# Antibody Fv variants against a DUF4357 domain

The target was a DUF4357 domain-containing protein from Lactobacillales.

Target sequence: MNQGKKETIIAHGKQTSEGFVIFKGSNIKPVTVKSVPAKTLKDRERANLDDNFVLLEDTLFNSPSSAASFVTGYSINGKDAWKDEKGRTLNEIEKSE

Starting Fv, numbered sequentially along each chain: VH: QVQLVQSGAEVKKPGSSVKVSCKASGGSISNNVFSWVRQAPGQGLEWMGWIYQILRNINYAQKFQGRVIITADESSNTAYMELNSLKSEDTAVYYCAKNKDEDTDGFLLNYPIILDIWGQGTMVTVSS VL: DIVLTQTPLSLPVSLGDQASISCRSSQSLLNSNGNTYLHWYLQKPGQSPKLLIYKVSNRDSGVPDRFSGSGSGTDFTLKISRVEAEDLGVYFCSQSKNDDSITFGAGTKLELK

Predicted structure:
Amino acid sequence: MNQGKKETIIAHGKQTSEGFVIFKGSNIKPVTVKSVPAKTLKDRERANLDDNFVLLEDTLFNSPSSAASFVTGYSINGKDAWKDEKGRTLNEIEKSE
Amino acid sequence: QVQLVQSGAEVKKPGSSVKVSCKASGGSISNNVFSWVRQAPGQGLEWMGWIYQILRNINYAQKFQGRVIITADESSNTAYMELNSLKSEDTAVYYCAKNKDEDTDGFLLNYPIILDIWGQGTMVTVSS
Amino acid sequence: DIVLTQTPLSLPVSLGDQASISCRSSQSLLNSNGNTYLHWYLQKPGQSPKLLIYKVSNRDSGVPDRFSGSGSGTDFTLKISRVEAEDLGVYFCSQSKNDDSITFGAGTKLELK
């Protein structure tokens, strides 16, 4: 991984009936914590990333949490992490609906 | 909308510490990115660090690394900035600021640092 | 750190004038994701800074369309088509290309002649 690059990390995504999609052009954190989940490492190895850790194609994940872990490099609750245009998390949207 | 209210002015001696609070209303401290920025009298703006609690991510400006501690308390919806080993050069107004949400379709995980809502500022004066 | 150099540092104007403020970066502000993270803030006398323009040319909500931003790479410009009294104050450019190093220009004071 390129540990010297600290570029601002922004991932865009959408929830679909087949899972959570991270859009082409999203970047992911190149530096990971020491205890990176095995699934996240596998997802990163399979993904179509350029040398700057930018996605070259839309990429589907089973869940918002697996998508968030892919971006951050650690296990995280994606329903609390992904926010819409109004700043609402997935949990907040589901609770209000 | 989100509003940020900071603690009152402080007068401190060199070598001491200050802890400034920033209470959010109309939004969650943990689900937003918050920065601390200071401004010496008659001078420009200097970024000190940011916190995004939900992603467990904190960054400090290199100049302040080791002297600044930025925290957030979800239960009181308040962010804090502590600056240690104060010097006269630390005399400034200290601002907390919330990062802008992007107006795009779908969902974002993180955000570029773009400061759209600012607290009123807290004057910290360091003098003997 | 990425250094932002603003010119001029002081800009005397008459109301109704067009004003132009330059910000030059020591490095490209283009992120590998295709975005350019250059922003503009206005600090009116006695007030906190206020966001005007983000990502080069996007006006924040409620910012009048007489404000426009342009530029790419290392060279950026903020223009005010007709200066009003409420526009007076200090303008800062800022960059956030890297999330661990946010910097500001020294500011440009827009003031009456």

All structures and binding outcomes described here were computed, and none was measured in an assay.

## The heavy-chain loops and their light-chain neighbours

Heavy I54L was predicted to be a strongly affinity-reducing change. In CDR-H2, heavy I54 had rested against target D80, but with leucine the complex could not be modelled reliably. That contact hardly explained so large an effect, and the starting Fv remained the working design.

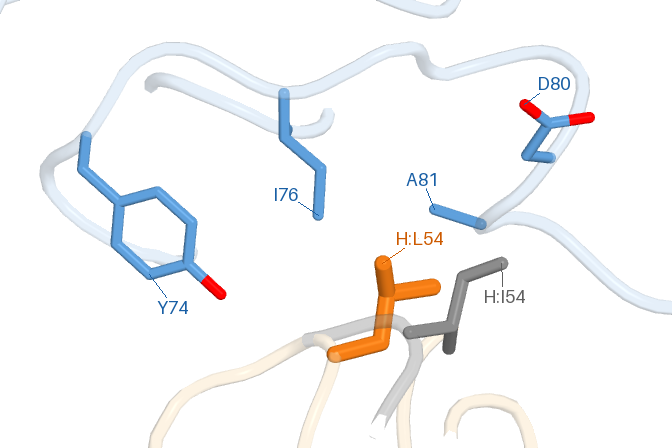
Heavy I54L near target Y74, I76, D80 and A81, with the old side chain gray, the new one orange and target residues blue. Dashes in these pictures mark polar contacts in a single prediction; a bond that most other predictions lack is treated as absent in the text.

Heavy L109I/light Y37F appeared to improve predicted binding and became the working design. In CDR-H3, heavy I109 kept the main-chain hydrogen bond to target A11 and the packing against A68, A81 and W82, while exchanging T72 for V71. In CDR-L1, light F37 lay against target T8 and I10 as the tyrosine had. Both edits plausibly suited largely nonpolar surroundings, but neither could be credited alone.

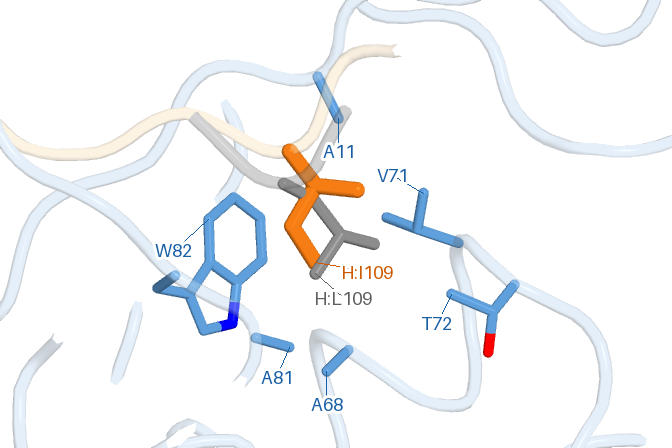
Heavy L109I among target A11, A68, V71, T72, A81 and W82.

## The light-chain loops and the adjoining rim

For heavy R56Y/light N31G, predicted affinity stayed about the same, and the pair was not retained. Heavy R56 had only grazed target Y74 and S75, and tyrosine found no lasting partner. Glycine gave up the packing of light N31 against target E7 and its hydrogen bond to the T8 backbone. These contacts seemed dispensable, unless the edits offset each other.

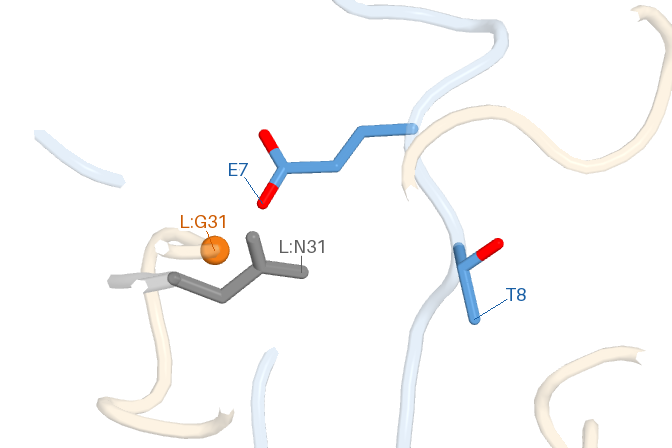
Light N31G beside target E7 and T8.

Light D100S, in CDR-L3, lowered computed affinity sharply and was discarded. The aspartate had only brushed target K6, yet the serine variant had no dependable binding mode. Lost charge attraction or an altered loop shape was conceivable, but the contacts did not account for the result.

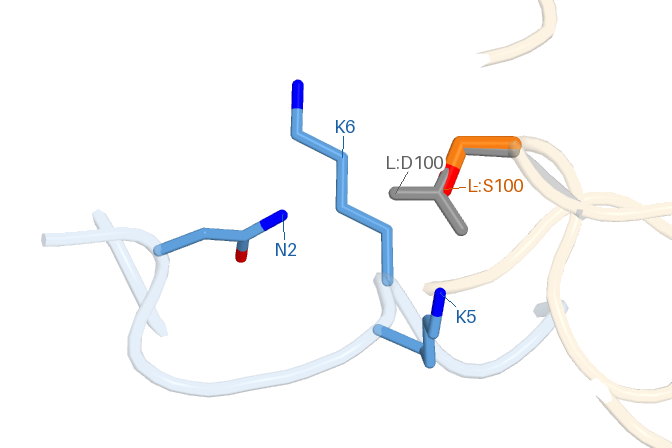
Light D100S, laid onto the earlier design's pose, near target N2, K5 and K6.

Light F37S seemed, in the model, to hurt binding and was also dropped. Serine no longer held target T8 and I10, and light N31 lost its hydrogen bond to the T8 backbone. Since both tyrosine and phenylalanine had covered this patch, it probably called for a large ring.

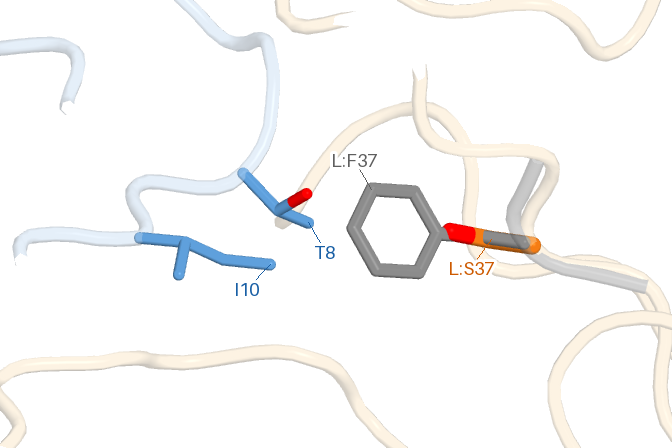
Light F37S opposite target T8 and I10.

## CDR-H3 and the flanking light chain

Heavy D101Y was predicted to be affinity-reducing, so the aspartate stayed. Tyrosine still lay against target K83 and G87 but could not form the salt bridge to K83, suggesting that charge mattered more than bulk here. Heavy F107 also lost contact with target F20, and heavy Y111 its main-chain bond to target I9.

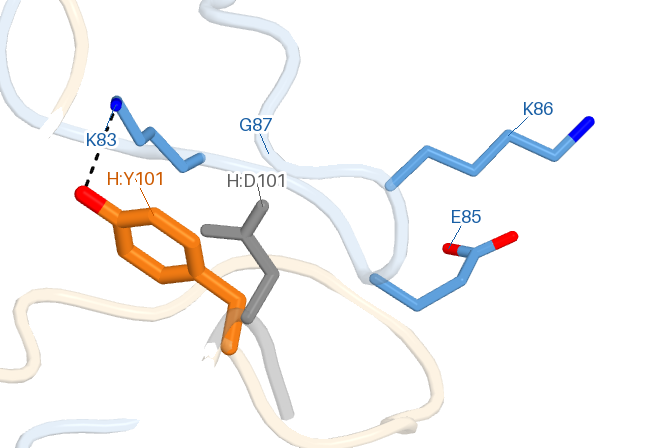
Heavy D101Y near target K83, E85, K86 and G87.

Heavy F107H appeared to impair predicted binding severely and was rejected. The phenylalanine had nestled among target F20, W82, K83, D84, L90 and I93, its backbone bonded to G13. No reliable complex emerged with histidine, whose smaller, polar ring was presumably a poor match for this mostly hydrophobic pocket.

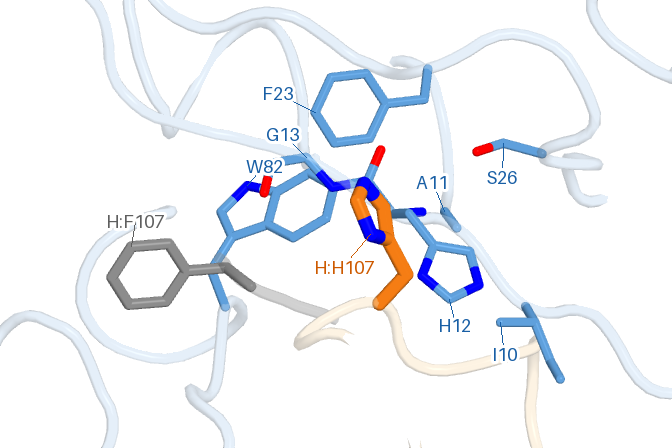
Heavy F107H, laid onto the earlier design's pose, with target residues including A11, H12, G13 and W82.

For light N33V, predicted affinity fell steeply, leaving the working design unchanged. Valine still touched target N27 and reached V54, but lacked the asparagine's hydrogen bond to N27. Light N31 also lost its hold on target E7 and T8. The added nonpolar contact may have come at the cost of how CDR-L1 sat.

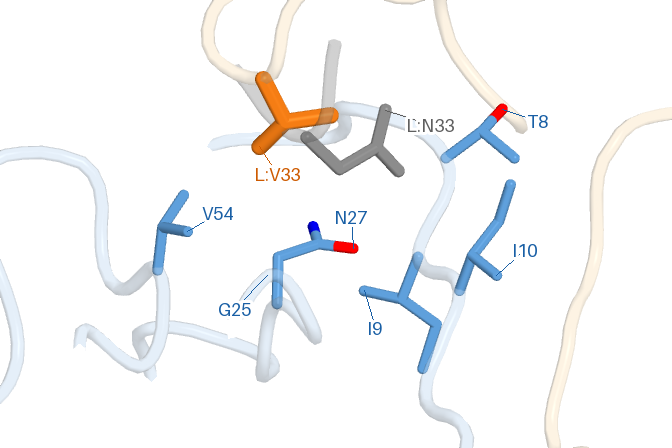
Light N33V near target T8, G25, N27 and V54.

Heavy L108Y raised computed affinity and entered the working design. The main-chain bond to target K83 survived, while side-chain packing moved from H12 to K83 and D84. Heavy Y52 gained a hydrogen bond to target K83, although heavy D101 and F107 lost contact with target G87 and F20, respectively. A ring bearing a hydroxyl may have suited this polar surface better than leucine.

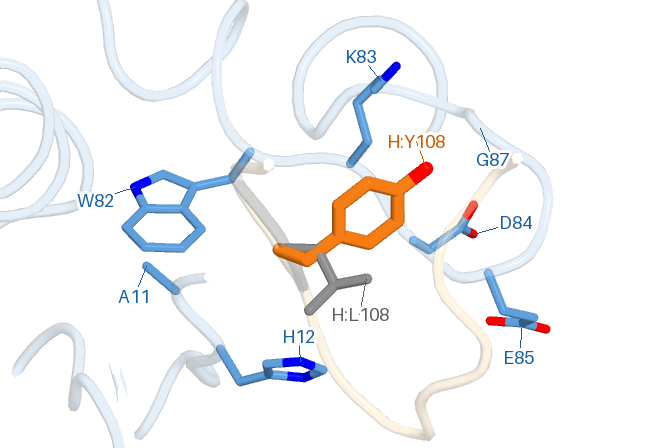
Heavy L108Y near target H12, K83 and D84.

Heavy I109T seemed very damaging to modelled binding and was not kept. Isoleucine had filled the space lined by target A68, V71, A81 and W82, whereas the threonine variant could not be placed with confidence. As leucine had also fitted, the site probably needed a sizeable aliphatic side chain.

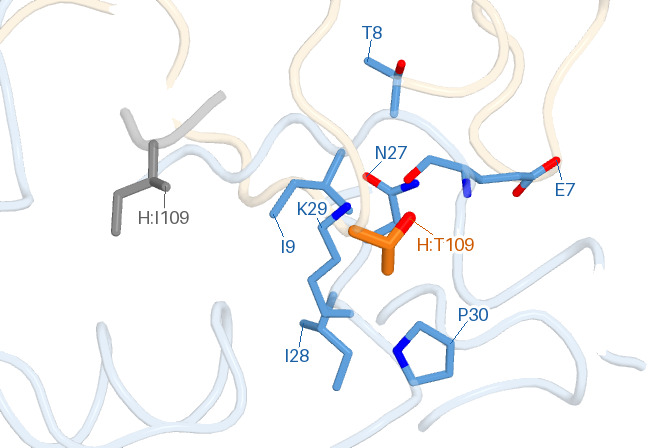
Heavy I109T, laid onto the earlier design's pose, with target residues including I9, N27, I28 and K29.

Light N33Y/light K97L was predicted to be strongly affinity-reducing and was set aside. Light Y33 kept a hydrogen bond to target N27, added one to the T8 backbone and, like valine, reached V54. In CDR-L3, light L97 lost the lysine's backbone bonds to target T8. Heavy Y52, I109 and Y111 also lost contacts with target K83, V71 and I9, respectively. The Fv may have shifted as a whole, but the cost could not be divided between the edits.

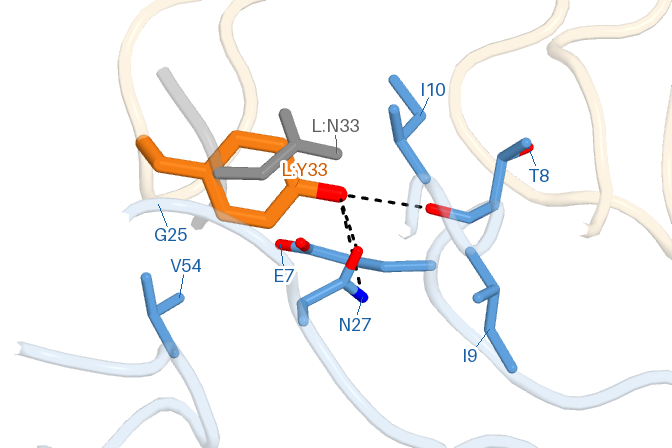
Light N33Y near target T8, N27 and V54.

Heavy T104V/heavy Y111L appeared to impair predicted binding greatly, so neither edit was carried forward. Heavy T104 had only skimmed target H12 and E85, whereas heavy Y111 had paired its backbone with target I9 and leaned on I9 and K29. The variant yielded no trustworthy complex. Losing the ring was the likelier cause, although it was not tested alone.

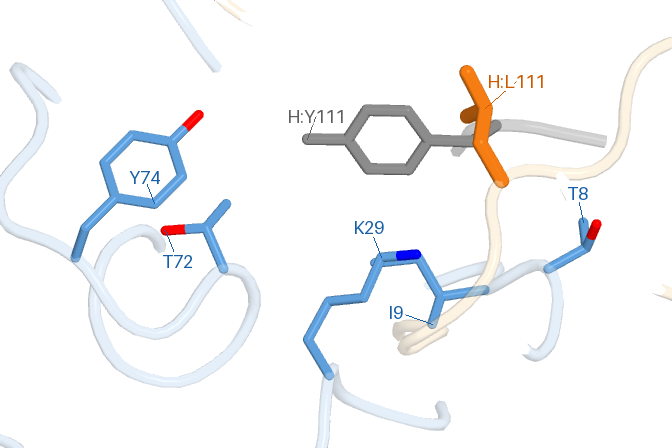
Heavy Y111L, laid onto the earlier design's pose, near target I9, K29, T72 and Y74.

## The edges of the interface

For light N98Y, predicted affinity was essentially unchanged, and the asparagine was kept. Tyrosine extended the packing from target K6 to K5 and E7. Heavy R56 gained a bond to the target S75 backbone and heavy F107 regained F20, but heavy P112 and light D99 lost contacts with target T8. Gains and losses perhaps cancelled.

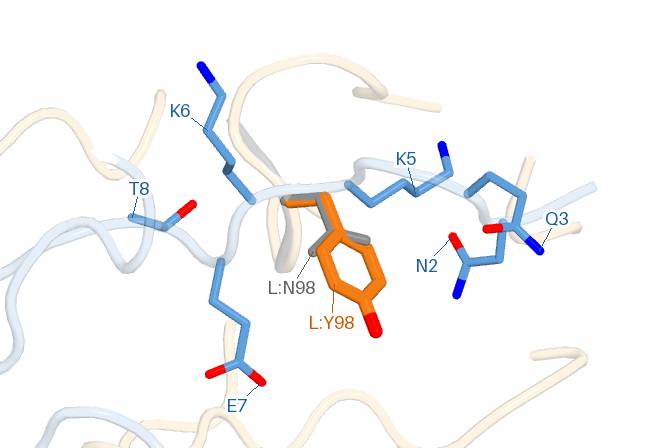
Light N98Y alongside target K5, K6, E7 and T8.

Heavy N57E increased computed affinity and joined the working design. The asparagine in CDR-H2 had scarcely reached target Y74. The longer, negatively charged glutamate packed against and hydrogen-bonded to Y74 and formed a salt bridge with target K29, which probably explained the gain. Elsewhere, heavy D105 bonded to target H12 but approached the like-charged E85, and heavy D101 regained G87. Heavy Y52 lost its bond to target K83, and heavy Y108 its packing on K83 and D84.

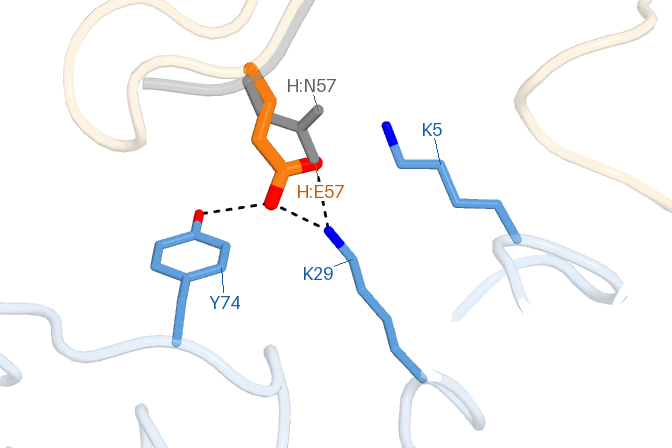
Heavy N57E near target K29 and Y74.

Heavy D103P/light N98Y seemed neutral for modelled binding and was not adopted. In CDR-H3, proline remained as marginal to target E85 as the aspartate had been. Light Y98 lay against target K6 and E7 but lost the asparagine's bond to the E7 backbone. Heavy D105 moved away from target E85 without evident net benefit, and both edited positions appeared tolerant.

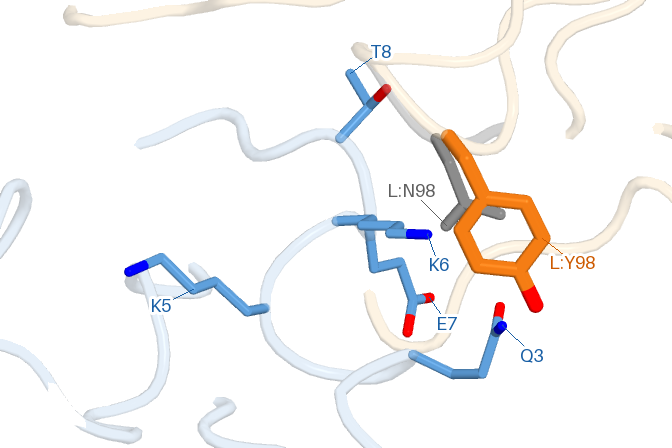
Light N98Y near target Q3, K5, K6, E7 and T8.

## What the predictions favored

The best design carried heavy N57E/L108Y/L109I and light Y37F. Its interface was modelled with confidence, and its predicted binding was far better than that of the starting Fv.

Final sequence: VH: QVQLVQSGAEVKKPGSSVKVSCKASGGSISNNVFSWVRQAPGQGLEWMGWIYQILREINYAQKFQGRVIITADESSNTAYMELNSLKSEDTAVYYCAKNKDEDTDGFYINYPIILDIWGQGTMVTVSS VL: DIVLTQTPLSLPVSLGDQASISCRSSQSLLNSNGNTFLHWYLQKPGQSPKLLIYKVSNRDSGVPDRFSGSGSGTDFTLKISRVEAEDLGVYFCSQSKNDDSITFGAGTKLELK

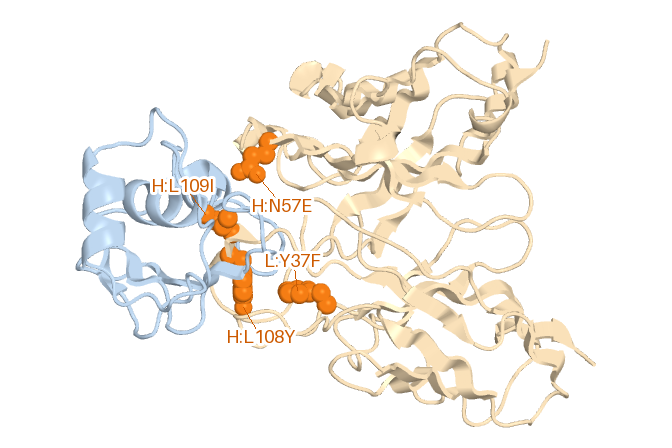
The whole final complex, with the target pale blue, the binder pale orange and side chains that differ from the start as orange spheres.

The predictions favored an interface centred on CDR-H3, its backbone paired with target I9, A11, G13 and K83. The hydrophobic sites around target W82 called for phenylalanine at heavy 107 and a large aliphatic residue at heavy 109. Tyrosine was preferred at heavy 108, where it finally lay against target I10 and H12, and was probably worth keeping at heavy 111. Acidic residues at heavy 57 and 101 complemented target K29 and K83. The light chain was best served by an aromatic ring at 37, over target T8 and I10, and by asparagine at 33, beside target N27.

The models argued against smaller, polar residues at heavy 107, heavy 109 and light 37, and against removing the charge at heavy 101. They also cautioned against disturbing the backbone bonds of light K97, or replacing heavy I54 or light D100 merely because their contacts looked modest. Extra packing at light 98 brought no predicted gain.